Designing a minibinder against a TfoX N-terminal domain

A loop phenylalanine, flanked by a methionine and a glycine, marks the binding site on this TfoX N-terminal domain-containing protein from Bacteroidota. An 82-residue minibinder meets the site with its first and third helices.

Target sequence: MTKAEEFFIQLTSEIPEVERGKMFGSLCMKTPNGKSAAMFWKDNIVVKLSKELSEEALSLEGTKLFEPMEGKPMKEWVQIPFKHKDKWKKFAIISVASVQILKKKVQGKKKK

Starting binder: QEITEEELRAFLRAIFEIFLKLLGEIMDDGSESPEELIKFIRKDVDREKKLAKAQGLTSVSVMQDFDDMREMMIELVEDNSQ

All structures and binding effects here are computed, not measured, and may be mistaken. Each trial makes substitutions in the template, the best design so far, and is compared with it. Target residues, such as that phenylalanine, target F24, are identified as such; all others belong to the binder.

1. Problem: What follows from D to E at position 68 and N to A at position 80, both in helix 3? Solution: The variant ranks worse and cannot be placed reliably. In the template, D68 forms a salt bridge with target K30, and N80 hydrogen-bonds to the backbone of target P73. Glutamate keeps the charge but lengthens the reach, while alanine cannot make a side-chain hydrogen bond. Either might be responsible.

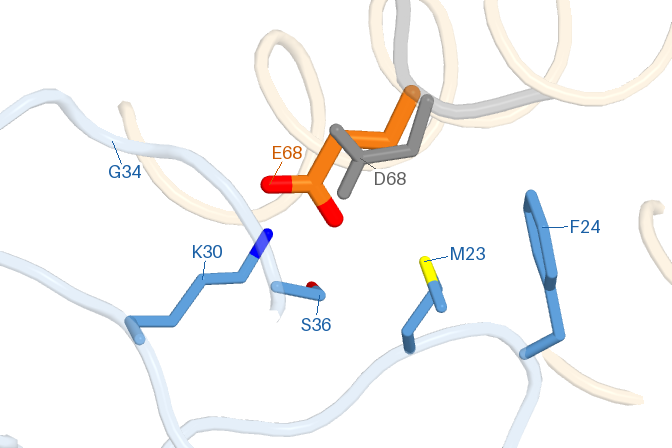
D to E at position 68, overlaid on the template's pose near target M23 and K30, with the old side chain gray, the new one orange and target residues blue. Here and below, any dashes link polar atoms that lie close in one sampled model; some don't hold up in repeat predictions, and the text doesn't count them.

2. Problem: How does helix 3 take M to F at position 72 with L to F at position 76? Solution: Predicted affinity increases, and this becomes the template. F72 keeps the methionine's contacts with target F66 and M74 and also reaches target M23, F24 and W77. F76 stays against target P68 and M74, trading target M69 for target K72. In helix 1, E17 gains target W41 and K42, while L23 and M27 lose contact. The broad rings plausibly cover this hydrophobic surface better, though the credit belongs to the pair.

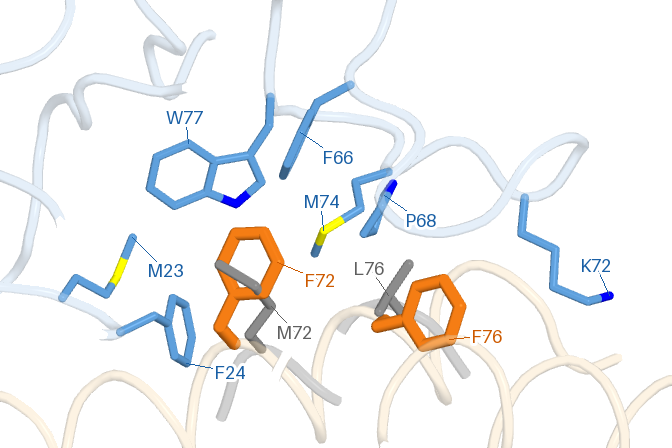
M to F at position 72 and L to F at position 76, with target F24, F66, P68, M74 and W77.

3. Problem: What about M to G at position 69, in helix 3? Solution: Computed binding goes down sharply, and no dependable binding arrangement emerges. M69 rests against target F24. Glycine removes that nonpolar side chain and also makes helices less stable, so both packing and shape may suffer.

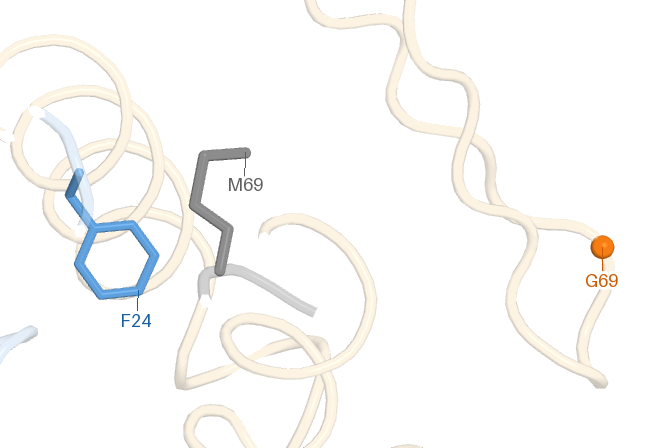
M to G at position 69, overlaid on the template's pose beside target F24.

4. Problem: Where do K to Y at position 21 and F to I at position 76 leave the design? Solution: It comes out far behind in the prediction, with its placement uncertain. K21, in helix 1, lies against target M69, and F76 covers target P68, K72 and M74. Branched isoleucine may not match the ring's reach, but the bulky tyrosine could also be at fault.

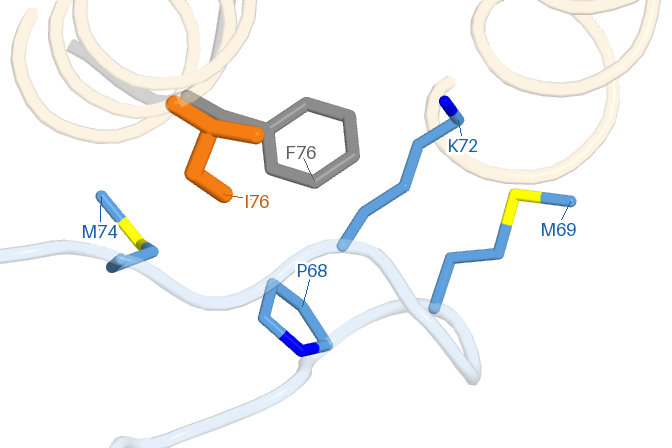
F to I at position 76, overlaid on the template's pose near target P68, K72 and M74.

5. Problem: What is the effect of D to Y at position 79, near the end of helix 3? Solution: The modelled interaction gets much weaker, and the complex is poorly defined. D79 touches target M74 and K75 and hydrogen-bonds to the latter's backbone. A large ring probably fits badly where a short polar group meets the main chain.

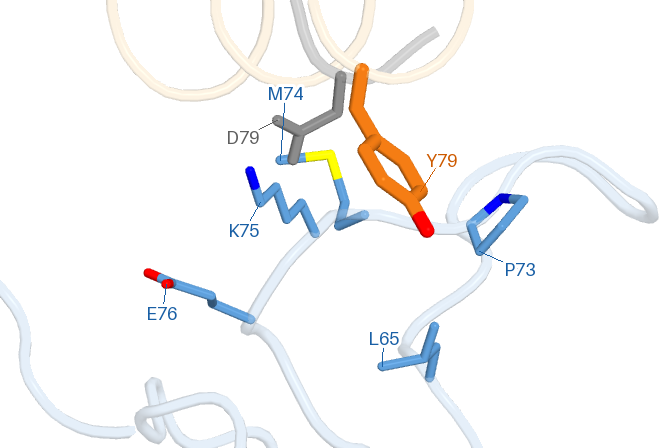
D to Y at position 79, with target M74, K75 and E76.

6. Problem: How does F to V at position 76 fare alone? Solution: It ranks worse. Valine retains target M74 and picks up target M69, but gives up target P68 and K72. L23 and M27 also settle against target M69. This single substitution suggests that being hydrophobic is not enough here, and that the ring's size matters.

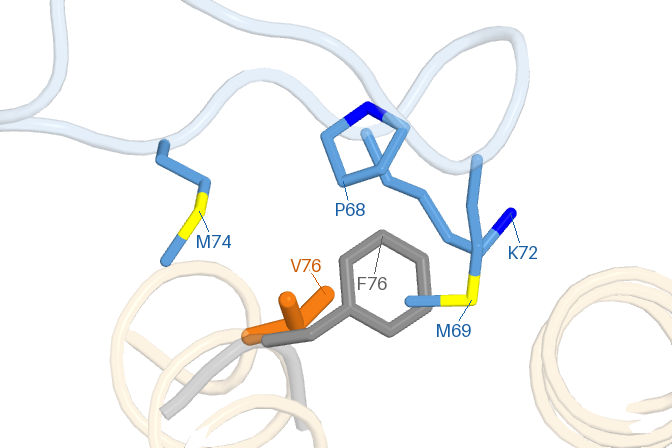
F to V at position 76, with target P68, M69, K72 and M74.

7. Problem: What happens with E to K at position 25 and F to L at position 76? Solution: Predicted affinity decreases greatly, and the binder has no settled position. E25, in helix 1, only grazes target M69. Leucine removes the ring lying over target P68, K72 and M74, which makes it a natural suspect, but the charge reversal might also disfavor a lysine-rich target.

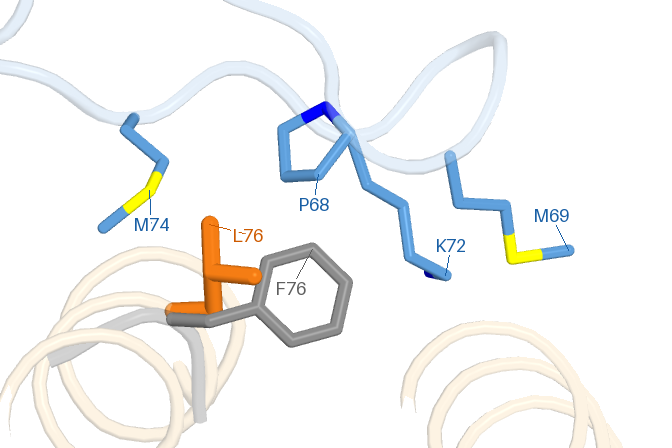
F to L at position 76, overlaid on the template's pose near target P68, K72 and M74.

8. Problem: What comes of F to L at position 16 with D to S at position 79? Solution: Computed binding goes down. In helix 1, L16 keeps target F24 but loses the phenylalanine's contact with target W41, and neighboring E17 loses target W41 and K42. Serine preserves the hydrogen bond to the backbone of target K75. The lost contacts point toward position 16, although serine also removes a negative charge.

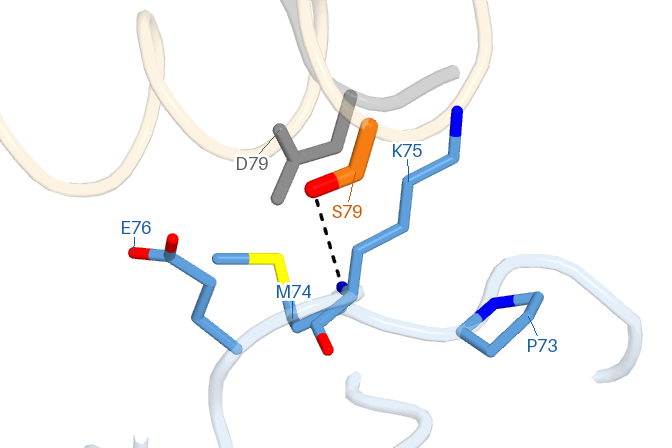
D to S at position 79, with target M74 and K75.

9. Problem: How do F to H at position 16 and N to D at position 80 compare with the template? Solution: They rank far worse, with no trustworthy placement. Histidine puts a smaller, polar ring where F16 meets target F24 and W41. Aspartate lacks the amide hydrogens that N80 can offer the backbone of target P73. Both are plausible costs, and this trial cannot separate them.

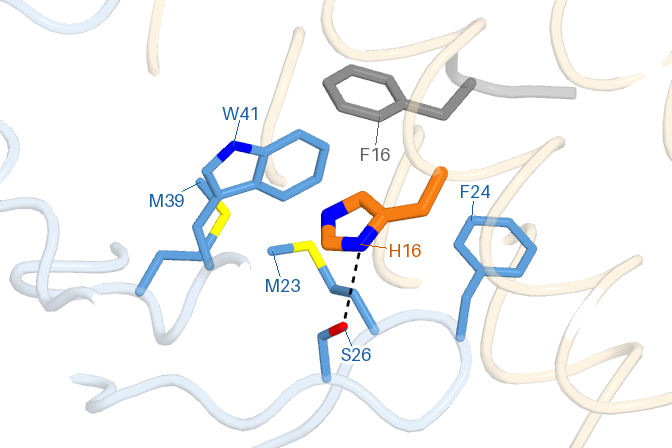
F to H at position 16, with target F24 and W41.

10. Problem: What results from D to E at position 28 and D to S at position 68? Solution: The modelled interaction gets weaker. E28, in helix 1, still touches target K72 but no longer forms a salt bridge with it. S68 exchanges the salt bridge to target K30 for a hydrogen bond and loses the hydrogen bond to target S36. The lost charge pairs are the likely explanation, in unknown shares.

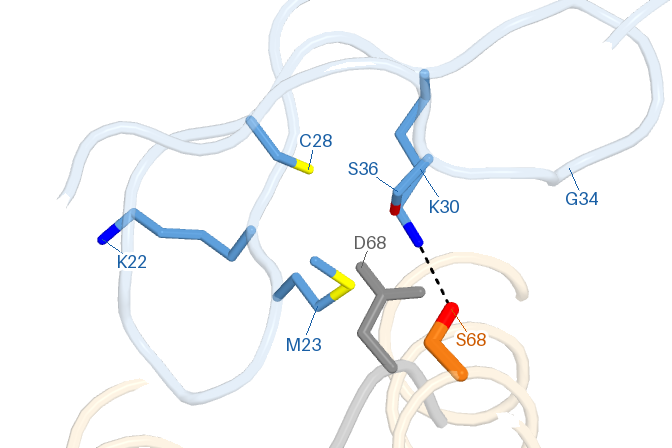
D to S at position 68, with target M23, K30 and S36.

11. Problem: What does D to A at position 65, in helix 3, do? Solution: The variant comes out behind in the prediction, and its docking is uncertain. D65 touches target K22 and hydrogen-bonds to the backbone of target F24. Alanine presumably surrenders that bond while offering too little surface in return.

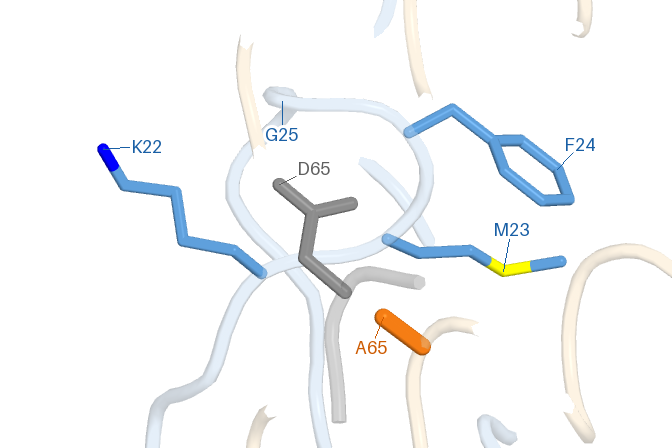
D to A at position 65, with target K22 and F24.

12. Problem: And R to D at position 9 together with D to W at position 65? Solution: Predicted affinity increases greatly, giving a new template. In helix 1, R9 puts a positive charge close to target K22; D9 forms a salt bridge there instead, and E5 gains one too. W65 gives up the aspartate's backbone hydrogen bond and lies against target F24, whose backbone now pairs with that of R13. Better charge matching and aromatic packing may both help, but neither is tested alone.

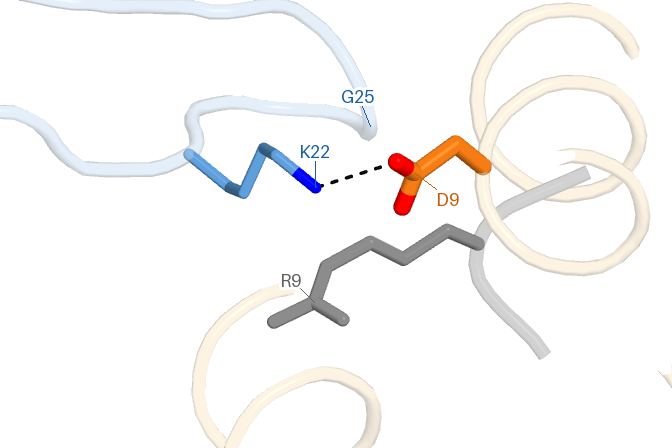
R to D at position 9, with target K22 and G25.

13. Problem: How does L to Q at position 12, in helix 1, turn out? Solution: It ranks worse. Either side chain merely brushes target F24 and G25, so the direct contacts do not explain the result. F72 loses a contact with target P68, hinting that leucine may support the binder's own packing.

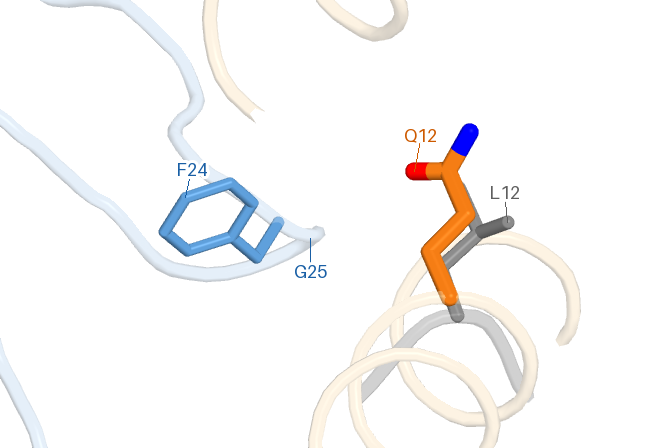
L to Q at position 12, with target F24 and G25.

14. Problem: What follows from F to L at position 72 and E to R at position 75? Solution: Computed binding goes down steeply, leaving no well-defined complex. F72 spans target F24, F66, P68, M74 and W77, a patch that leucine probably cannot cover. E75, also in helix 3, forms a salt bridge with target K48 and a hydrogen bond with target W77. Arginine would set positive against positive, so both substitutions are suspect.

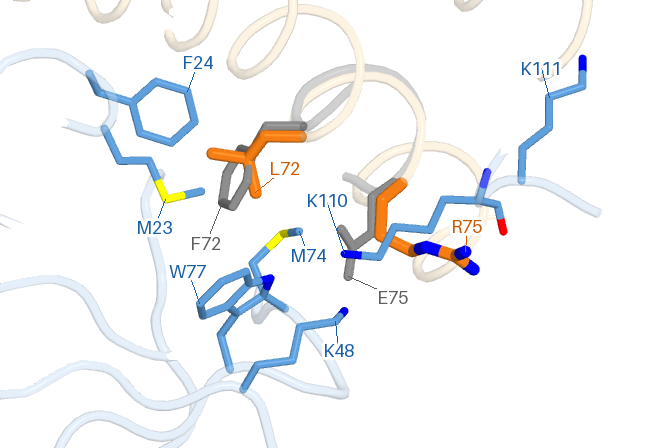
F to L at position 72 and E to R at position 75, overlaid on the template's pose near target F24, K48, M74 and W77.

15. Problem: What if F to L at position 72 comes with E to W at position 5? Solution: This pair ranks far worse, and its placement is unreliable. Tryptophan cannot keep the salt bridge between E5 and target K22. The shrinkage at position 72 recurs with E75 intact, which strengthens the case for the ring without isolating it.

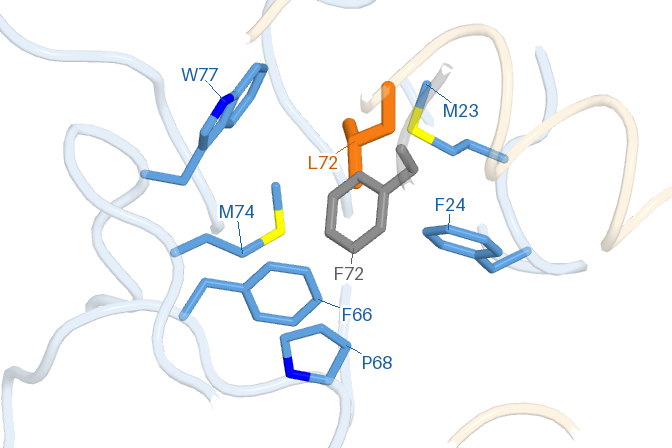
F to L at position 72, with target F24, F66, P68, M74 and W77.

16. Problem: What is the effect of E to K at position 17 and E to D at position 75? Solution: The modelled interaction gets much weaker, without a clear binding arrangement. E17 touches target W41 and pairs with target K42, which lysine would be expected to repel. D75 remains acidic but may be too short to reach target K48 and W77.

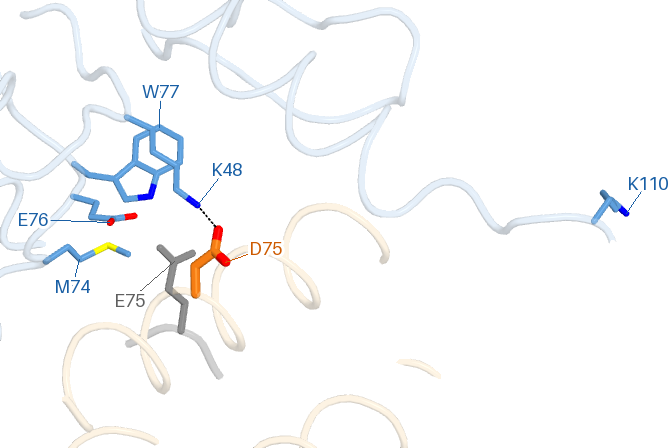
E to D at position 75, with target K48 and W77.

17. Problem: How does F to L at position 72 fare with E to K at position 75? Solution: Predicted affinity decreases sharply, and the docking is unresolved. A positive charge at position 75 could pair with nearby target E76, but it forfeits the salt bridge to target K48. The simultaneous loss of the F72 ring prevents a verdict on lysine alone.

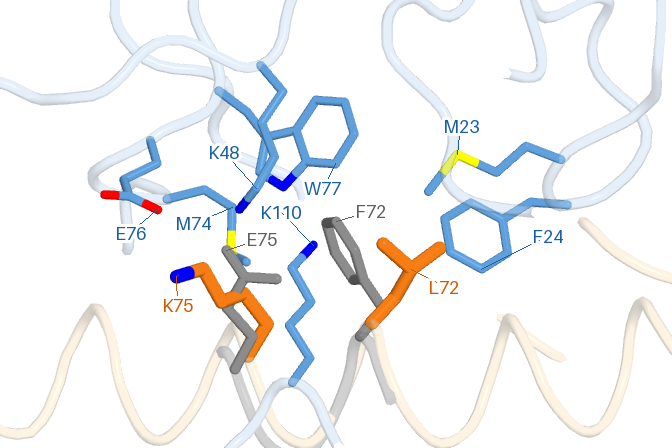
F to L at position 72 and E to K at position 75, overlaid on the template's pose near target K48, E76 and W77.

18. Problem: What comes of F to L at position 16 with F to E at position 76? Solution: The design comes out far behind in the prediction and cannot be positioned with confidence. In this template F16 meets target F24, W41 and F66, and leucine offers them less surface. Glutamate brings a charge against nonpolar target P68 and M74. Hydrophobic packing probably suffers on both helices.

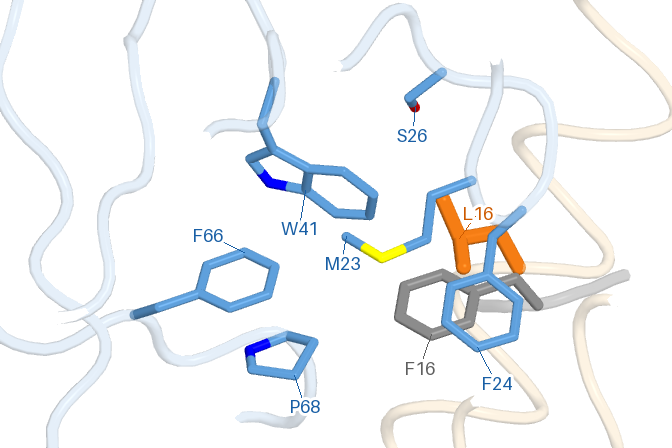
F to L at position 16, with target F24, W41 and F66.

19. Problem: What does S to Q at position 61, in helix 3, do? Solution: Computed binding goes up, and the substitution is kept. Serine makes no consistent contact with the target, whereas glutamine lies against target K22. Its extra length apparently extends the edge of the interface.

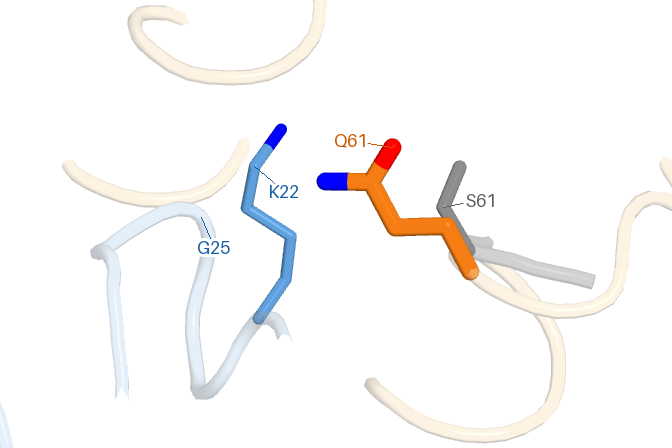
S to Q at position 61, with target K22 and G25.

The best design overall comes from trial 19. It carries D9, Q61, W65, F72 and F76, has a confidently modelled interface and ranks far better than the start.

Final binder: QEITEEELDAFLRAIFEIFLKLLGEIMDDGSESPEELIKFIRKDVDREKKLAKAQGLTSVQVMQWFDDMREFMIEFVEDNSQ

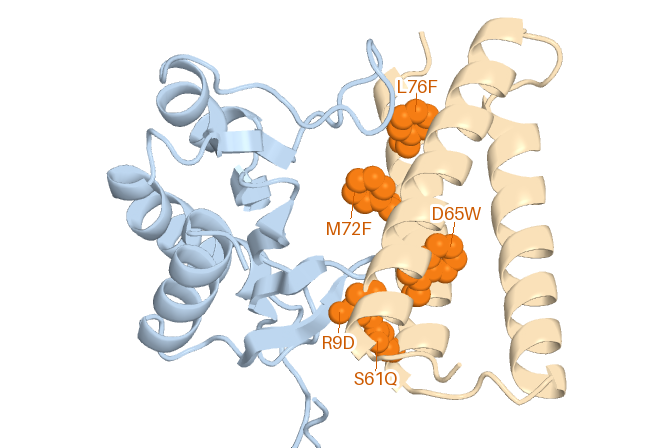
The whole final complex, with the target pale blue, the binder pale orange and the side chains that differ from the start as orange spheres.

The predictions favor large nonpolar side chains at the center: F16, W65, M69 and F72 around target F24, with F72 and F76 covering target P68 and M74. Around them, they favor acids facing lysines: E5 and D9 at target K22, E17 at target K42, D28 at target K72, D68 at target K30 and E75 at target K48. At the edges, glutamine suits position 61, and the short polar D79 and N80 meet the target's backbone.

The predictions argue against shrinking the central side chains, making position 12 polar, putting a bulky ring at position 79 or facing target lysines with positive charges. Even swaps between aspartate and glutamate deserve caution. The evidence is clearest at positions 12, 61, 65, 69, 76 and 79, where single substitutions are tested; elsewhere it rests on pairs.